# Antibody edits at an acidic helix of a monooxygenase

A glutamate on a short helix, flanked by alanine and phenylalanine, marks the site considered here on an antibiotic biosynthesis monooxygenase from Pseudomonadota. The binder is an antibody Fv. All structures and binding effects come from computation rather than measurement.

Target sequence: MPTTPTIARIWRGRTRRDIADAYEPYLRAEGIPPLEKTALGVQLLREDRDTETWFTTISYWADMQAMTAFTKGEPTKVHHLDRDAEFLIELPERIEIHRILVDRRGLR

Starting design: VH: DVQLQESGPSLVKPSQTLSLTCSVTGDSKKIFLWSWIRKFPGNRLEYMGYVLFNGKTAYNPSLKSRISITRDTSKNQYYLDLNSVTTEDTATYYCANLKLDYWGQGTLVTVSA VL: DIVLTQSPATLSVTPGNSVSLSCRASQSISNNLHWYQQKSHESPRLLIKYATQSISGIPSRFSGSGSGTDFTLSINSVETEDFGMYFCQQSYSVPDTFGGGTKLEIK

Computed backbone of the complex, before any changes:
């Protein structure tokens, strides 16, 4: 039986709209692979608003123990990418950690 | 620390191309998004455009047919070319990072016959 | 283009007094307004980002307020080193634009 995730770890960052297309491939190349090695699943989401673009990375974990092995410290601490200070309007200070109550993705 | 330095001619004739270089020294790893800004006589500032580390550019629409911003990462330099200048292009030209918190010293370029 | 109108054009003040500089945008720009100081023969220096956010190394007597269309830079107890030009700049919409500036001078 595949392991069902119980924890979602959510990172959010935002850029100016005119820089977003340069950040997305950077985030895809540098931010996603470390998560893919250890998480049960990873999603990278993008929302374009009037003047800024929001990026959301969601990683899925079996439990808190599995996730804290990845974080190597405080689970809500953000590990910024090298260029995040140049790209992001502000550096996020905390990660959201949510217990998954319902997960019915891919209804097949 | 990071330092930005503009260089190029101080006098350009009308109809010619104004070409400037921005050199980055010091901790250059911190600057990889570069802008050009100019200040006209009378203290009016105009944002001209930028080039990113991957070569992507964005230009002020008022200049789009005349402006080119390029880079040479091996030299830690980036360049402004402004074609077909007139006396109204007389200004002090600055290079800066994208967020405009690091600026060069500025270089005055006069366009005169 | 978004027009930023700064007022007054010139502000004379005795050192030790406090002042406020105004920047008005031609449309709402949320908090996407930044303040710069430029002294004679120097490059602009960033004082305040995103309307209200402080910058490391900038004296605490500089503060910003406002959102939308009306923004204020406040200088509490002006010092002689503060005289010079002040500009606002918006990053809401391309192209970025600057206000016309306010000259702060000794009374």
């Amino acid at each position: 039986m595949p392991t069902t995730p119980t924890i979602a770890r959510i990172w959010r960052g935002r850029t100016r709209r005119d820089i977003a297309d340069a950040y997305e491939p950077y985030l895809r190349a540098e931010g996603i692979p470390p998560l893919e090695k250890t998480a049960l699943g990873v999603q990278l989401l993008r929302e374009d608003r009037d003047t800024e673009t929001w990026f959301t990375t969601i990683s899925y974990w079996a439990d808190m123990q599995a996730m804290t092995a990845f974080t190597k410290g405080e689970p809500t601490k953000v590990h910024h990418l090298d260029r995040d200070a140049e790209f992001l309007i502000e550096l996020p200070e905390r990660i959201e950690i949510h217990r998954i109550l319902v997960d019915r993705r891919g209804l097949r | 620390d990071v330092q930005l330095q503009e260089s190029g001619p101080s006098l350009v004739k009308p109809s010619q191309t104004l070409s400037l270089t921005c050199s980055v020294t010091g901790d250059s790893k911190k600057i990889f998004l570069w802008s050009w800004i100019r200040k006209f006589p009378g203290n009016r500032l105009e944002y001209m455009g930028y080039v990113l580390f991957n070569g992507k550019t964005a230009y002020n629409p008022s200049l789009k047919s005349r402006i080119s911003i390029t880079r040479d990462t091996s030299k830690n330099q980036y360049y402004l070319d402004l074609n077909s200048v007139t006396t109204e292009d007389t200004a002090t030209y600055y290079c800066a990072n994208l967020k405009l918190d690091y600026w060069g010293q500025g270089t005055l370029v006069t366009v005169s016959a | 283009d978004i027009v930023l109108t700064q007022s007054p054009a010139t502000l004379s003040v005795t050192p030790g007094n406090s002042v406020s500089l105004s920047c008005r945008a031609s449309q709402s720009i949320s908090n996407n307004l930044h303040w710069y100081q430029q002294k004679s023969h120097e490059s602009p220096r960033l004082l305040i980002k995103y309307a209200t956010q402080s910058i490391s190394g900038i004296p605490s007597r500089f503060s910003g307020s406002g959102s939308g269309t009306d923004f204020t830079l406040s200088i509490n107890s002006v010092e002689t080193e503060d005289f010079g030009m002040y500009f606002c700049q918006q990053s809401y919409s391309v192209p970025d634009t600057f206000g016309g500036g306010t000259k702060l001078e000794i009374k």

Binder residues carry H: (heavy chain) or L: (light chain) and are numbered sequentially along each chain; unprefixed residues belong to the target. The glutamate, E86, initially meets H:F32, H:L33 and H:K99. The site also includes loops bearing D18, I19 and D82, R83, and a strand bearing R16. Each mutant is compared with the baseline, the best design up to that point.

## H:L98->F

H:L98->F, in CDR-H3, is predicted to be beneficial and becomes the baseline. Leucine packs against I19 alone, whereas phenylalanine also reaches R16, probably because its broad ring can cover both a hydrocarbon side chain and an arginine. H:Y50 and H:L52 also gain packing on I19, and H:L33 on F87.

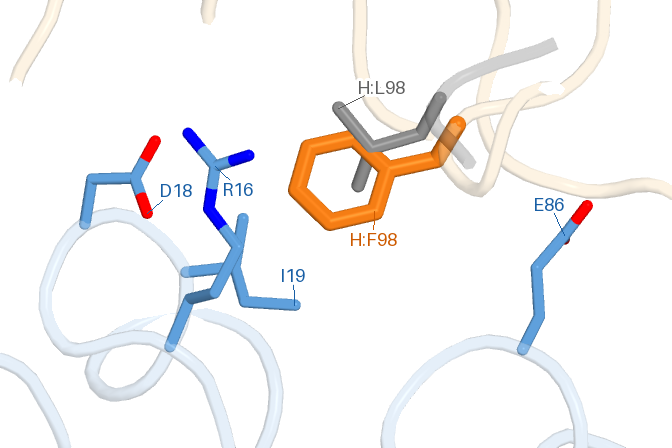
H:L98->F beside R16, D18, I19 and E86, with the old side chain gray, the new one orange and target residues blue. In every panel, a dashed line is a polar contact in that particular model; only those that persist from model to model count as bonds in the text.

## H:I31->K

Predicted affinity is higher with H:I31->K in CDR-H1, and the edit is kept. Isoleucine only grazes E86; lysine lies against D82 and R83. H:K29 gains a salt bridge to D82, the H:K30 backbone hydrogen-bonds to R83, and H:N97 packs on E86, although H:F32 leaves R83. A flexible, positive side chain plausibly suits the acidic D82, but the gain may be shared across the loop.

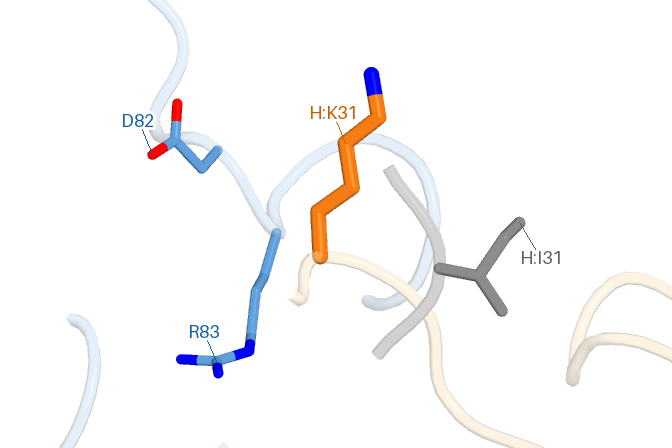
H:I31->K near D82 and R83, with the old binder laid onto the new pose.

## H:F98->S

H:F98->S ranks far lower and is discarded. The baseline phenylalanine packs on R16 and I19 while its backbone hydrogen-bonds to E86. With serine, no reliable complex is predicted, suggesting that a small polar group cannot replace the ring's packing.

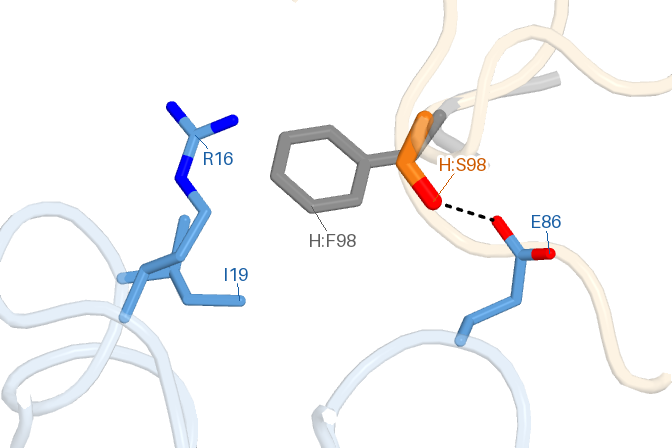
H:F98->S beside R16, I19 and E86.

## H:K29->N/H:L33->R/H:F53->M

The mutant H:K29->N/H:L33->R/H:F53->M comes out far behind in the prediction and is dropped. Its placement on the target is uncertain. It removes the charge paired with D82, puts a charge where leucine meets E86 and F87, and takes away the CDR-H2 ring that contacts Y26, R83 and F87. Any of these could be responsible.

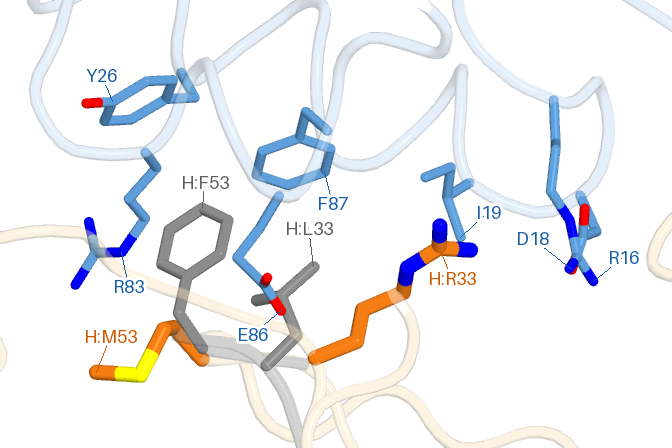
H:L33->R/H:F53->M near I19, Y26, R83, E86 and F87, with the mutant laid onto the earlier design's pose.

## L:S91->Y

In CDR-L3, L:S91->Y is predicted to be deleterious, so serine stays. Serine brushes R16, and the much larger tyrosine makes only glancing contact with R16 and I89. The added bulk finds no firm packing, though the contacts do not explain the decline.

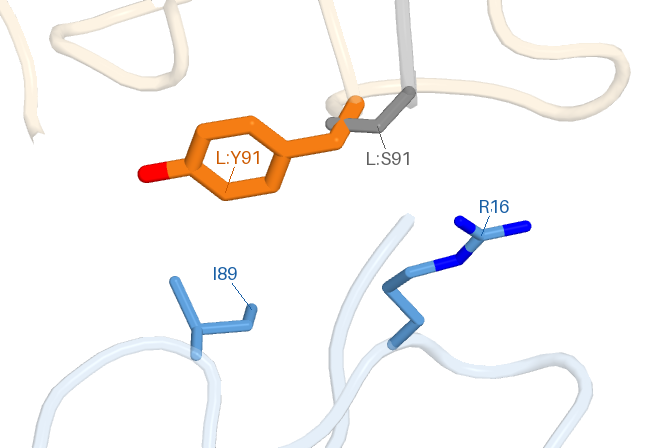
L:S91->Y beside R16 and I89.

## H:Y50->I/H:F53->Y/L:Y50->W

Predicted affinity is much lower for H:Y50->I/H:F53->Y/L:Y50->W, leaving the baseline unchanged. No dependable pose emerges. Isoleucine cannot reproduce the hydrogen bonds from H:Y50 to the side chain and backbone of D18, which is one plausible cause. However, the mutant also adds a hydroxyl to the ring beside Y26 and F87 and enlarges the CDR-L2 residue against I89.

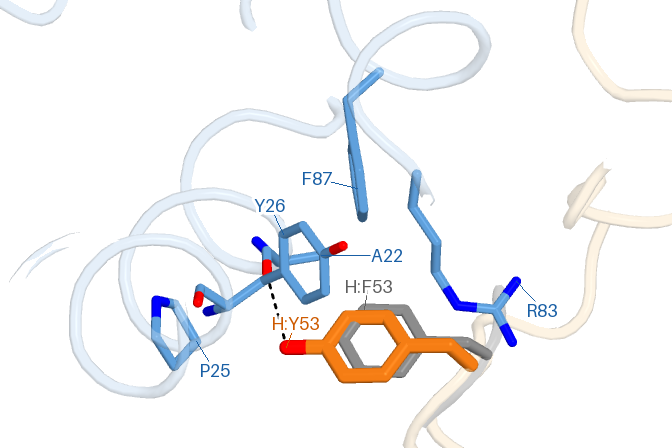
H:F53->Y among A22, P25, Y26, R83 and F87.

## H:L33->F

H:L33->F comes out ahead in the prediction and is carried forward. Phenylalanine preserves leucine's packing on E86 and F87 and its backbone hydrogen bond to E86, while extending to R83. The wider ring seems to cover this surface better. The salt bridge from H:K29 to D82 disappears, so it appears dispensable here.

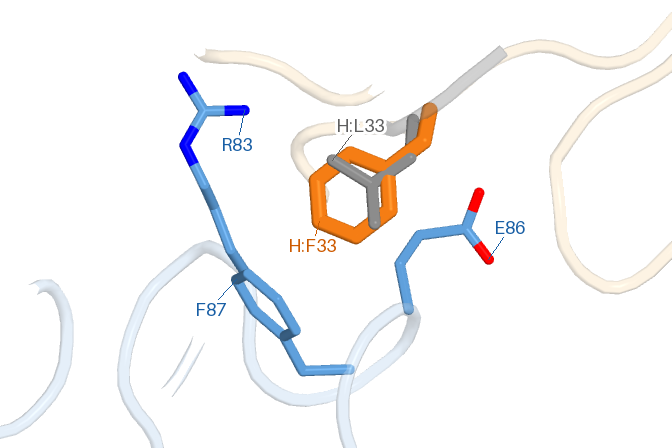
H:L33->F against R83, E86 and F87.

## H:F98->I

H:F98->I is predicted to be strongly deleterious and is not retained. Isoleucine packs on E86 but loses R16, I19 and the backbone hydrogen bond. Hydrophobicity alone thus seems insufficient: a short side chain branched near the backbone probably lacks the ring's reach.

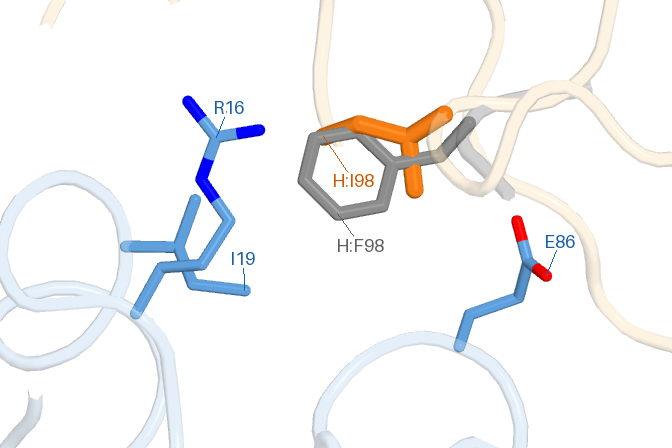
H:F98->I beside R16, I19 and E86.

## H:K56->H

The CDR-H2 edit H:K56->H is predicted to be neutral, and lysine remains. Although H:K56 forms a salt bridge with D21 in the starting design, in this baseline it merely skims D18, as does histidine. Such a peripheral contact probably contributes little.

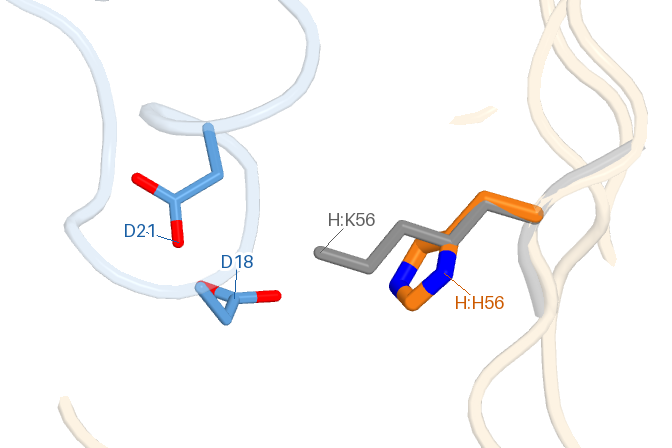
H:K56->H near D18 and D21.

## H:F32->N/H:F33->L/H:K99->L

H:F32->N/H:F33->L/H:K99->L ranks much lower and is set aside. The model cannot place it with confidence. Both CDR-H1 rings against E86 are gone, along with the lysine amine that hydrogen-bonds to the backbone of A85 and L88. Earlier baselines accommodate H:L33, which casts suspicion on the other edits or on the combination.

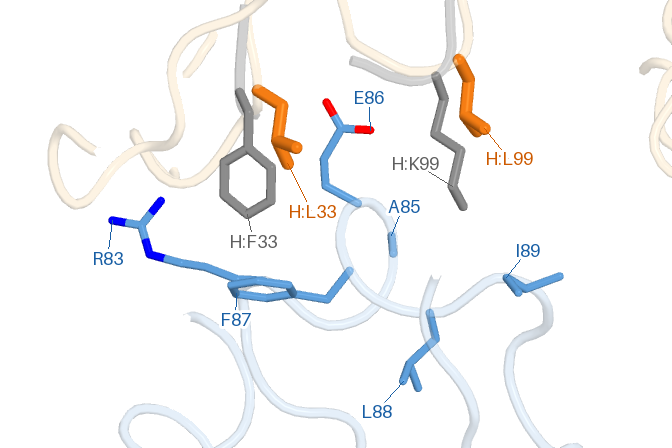
H:F33->L/H:K99->L near R83, A85, E86, F87 and L88, with the mutant laid onto the earlier design's pose.

## H:N97->I

With H:N97->I in CDR-H3, predicted affinity is far lower, so asparagine is retained. Its amide hydrogen-bonds to E86 and packs against it, whereas the isoleucine mutant has no credible pose. A nonpolar side chain may leave the carboxylate without a needed partner, or its branching may disturb the loop.

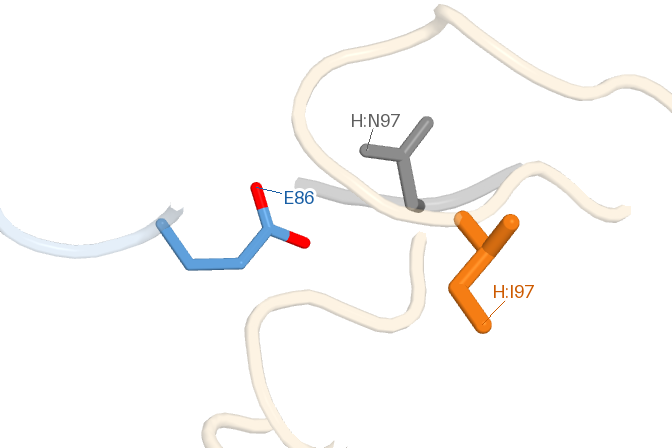
H:N97->I beside E86, with the mutant laid onto the earlier design's pose.

## H:F32->Y/L:Y50->M/L:Y92->N

H:F32->Y/L:Y50->M/L:Y92->N ranks higher and becomes the baseline. H:Y32 still packs on E86, and L:N92 on T51. L:M50 gives up the tyrosine's hydrogen bond to the I89 backbone but lies along both I89 and E90, while L:Q53 gains a hydrogen bond to E90. Flexible methionine may fit this loop well, but no single edit can be credited.

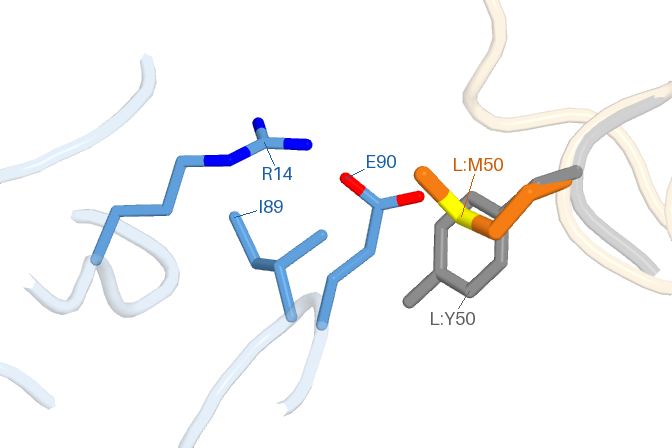
L:Y50->M near R14, I89 and E90.

## L:M50->S

L:M50->S ranks about level with the baseline, which keeps methionine. Serine makes no lasting contact, so the packing on I89 and E90 is lost, as is the hydrogen bond from L:Q53. These interactions therefore appear to add little, weakening the case that they explain the preceding gain.

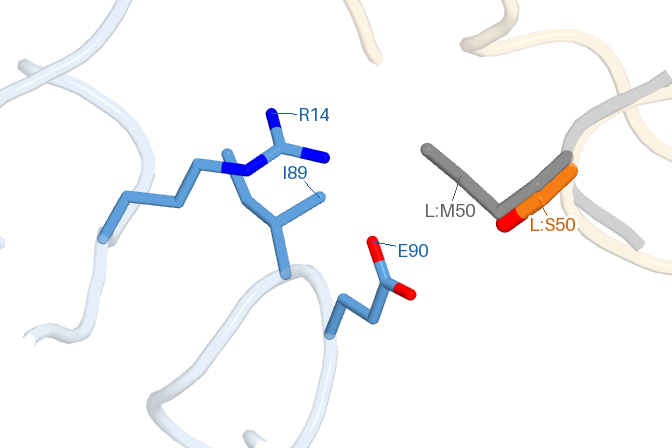
L:M50->S near R14, I89 and E90.

## H:Y32->W/H:L52->I/H:K99->N

The combination H:Y32->W/H:L52->I/H:K99->N falls far behind in the prediction and is not adopted. Tryptophan maintains packing on E86, but H:I52 only grazes I19 and A22, where leucine rests firmly on I19. H:N99 keeps the hydrogen bond to the A85 backbone while losing L88, and neither it nor H:F98 now packs on E86. Lysine's length and charge may matter, although the edits are not separated.

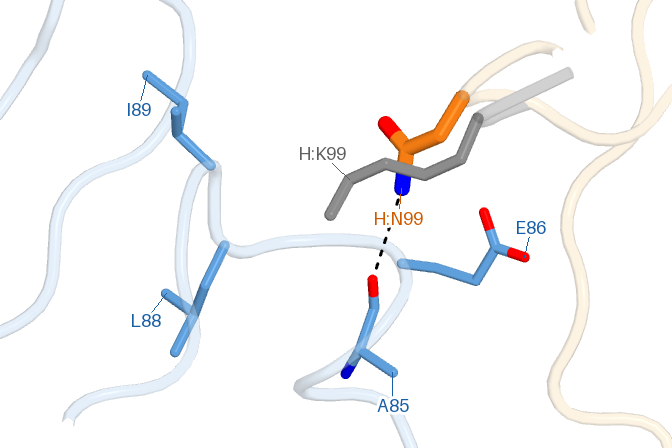
H:K99->N beside A85, E86, L88 and I89.

## H:F98->W

H:F98->W lowers predicted affinity, and phenylalanine stays. Tryptophan retains the packing on R16, I19 and E86 and the backbone hydrogen bond, and L:S91 gains contact with R16. The contacts do not account for the loss; the larger ring may simply fit less comfortably.

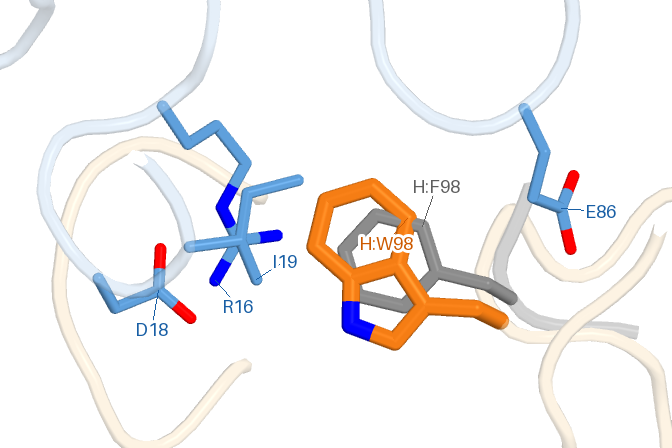
H:F98->W beside R16, D18, I19 and E86.

## The final design

The best design carries H:I31->K/H:F32->Y/H:L33->F/H:L98->F/L:Y50->M/L:Y92->N. It ranks far above the start, and its interface is predicted with confidence.

Final sequence: VH: DVQLQESGPSLVKPSQTLSLTCSVTGDSKKKYFWSWIRKFPGNRLEYMGYVLFNGKTAYNPSLKSRISITRDTSKNQYYLDLNSVTTEDTATYYCANFKLDYWGQGTLVTVSA VL: DIVLTQSPATLSVTPGNSVSLSCRASQSISNNLHWYQQKSHESPRLLIKMATQSISGIPSRFSGSGSGTDFTLSINSVETEDFGMYFCQQSNSVPDTFGGGTKLEIK

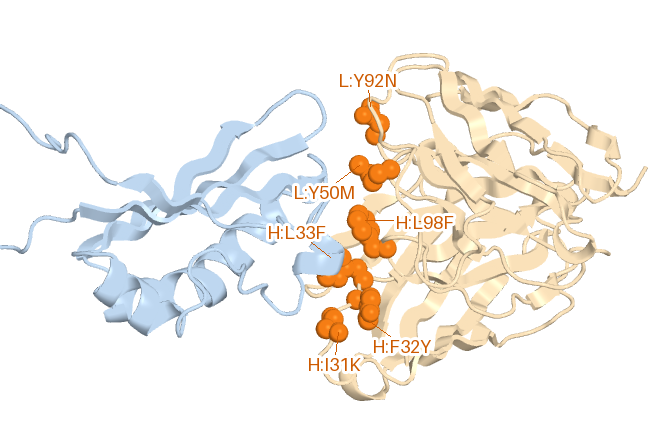
The final complex, with the target pale blue, the binder pale orange and side chains that differ from the start shown as orange spheres.

## What the target wants from a binder

The predictions favor a heavy chain that surrounds E86 with aromatic packing and polar partners. Single edits support phenylalanine at H:98, spanning R16, I19 and E86; phenylalanine at H:33, against R83, E86 and F87; asparagine at H:97, hydrogen-bonded to E86; and lysine at H:31, beside D82.

Less certain, because they change only in combinations, are H:K99 at the A85 and L88 backbone, H:Y50 at D18, H:L52 at I19, H:F53 at Y26 and F87, and a ring at H:32. The salt bridge from L:D96 to R16 and the like charge of H:D101 near E86 remain untested. H:56 and L:50 tolerate the single edits tried.

The predictions argue against serine, aliphatic side chains or tryptophan in place of H:F98, isoleucine at H:97, and tyrosine at L:91. They favor side chains matched to the site in shape and polarity over added bulk or hydrophobicity alone.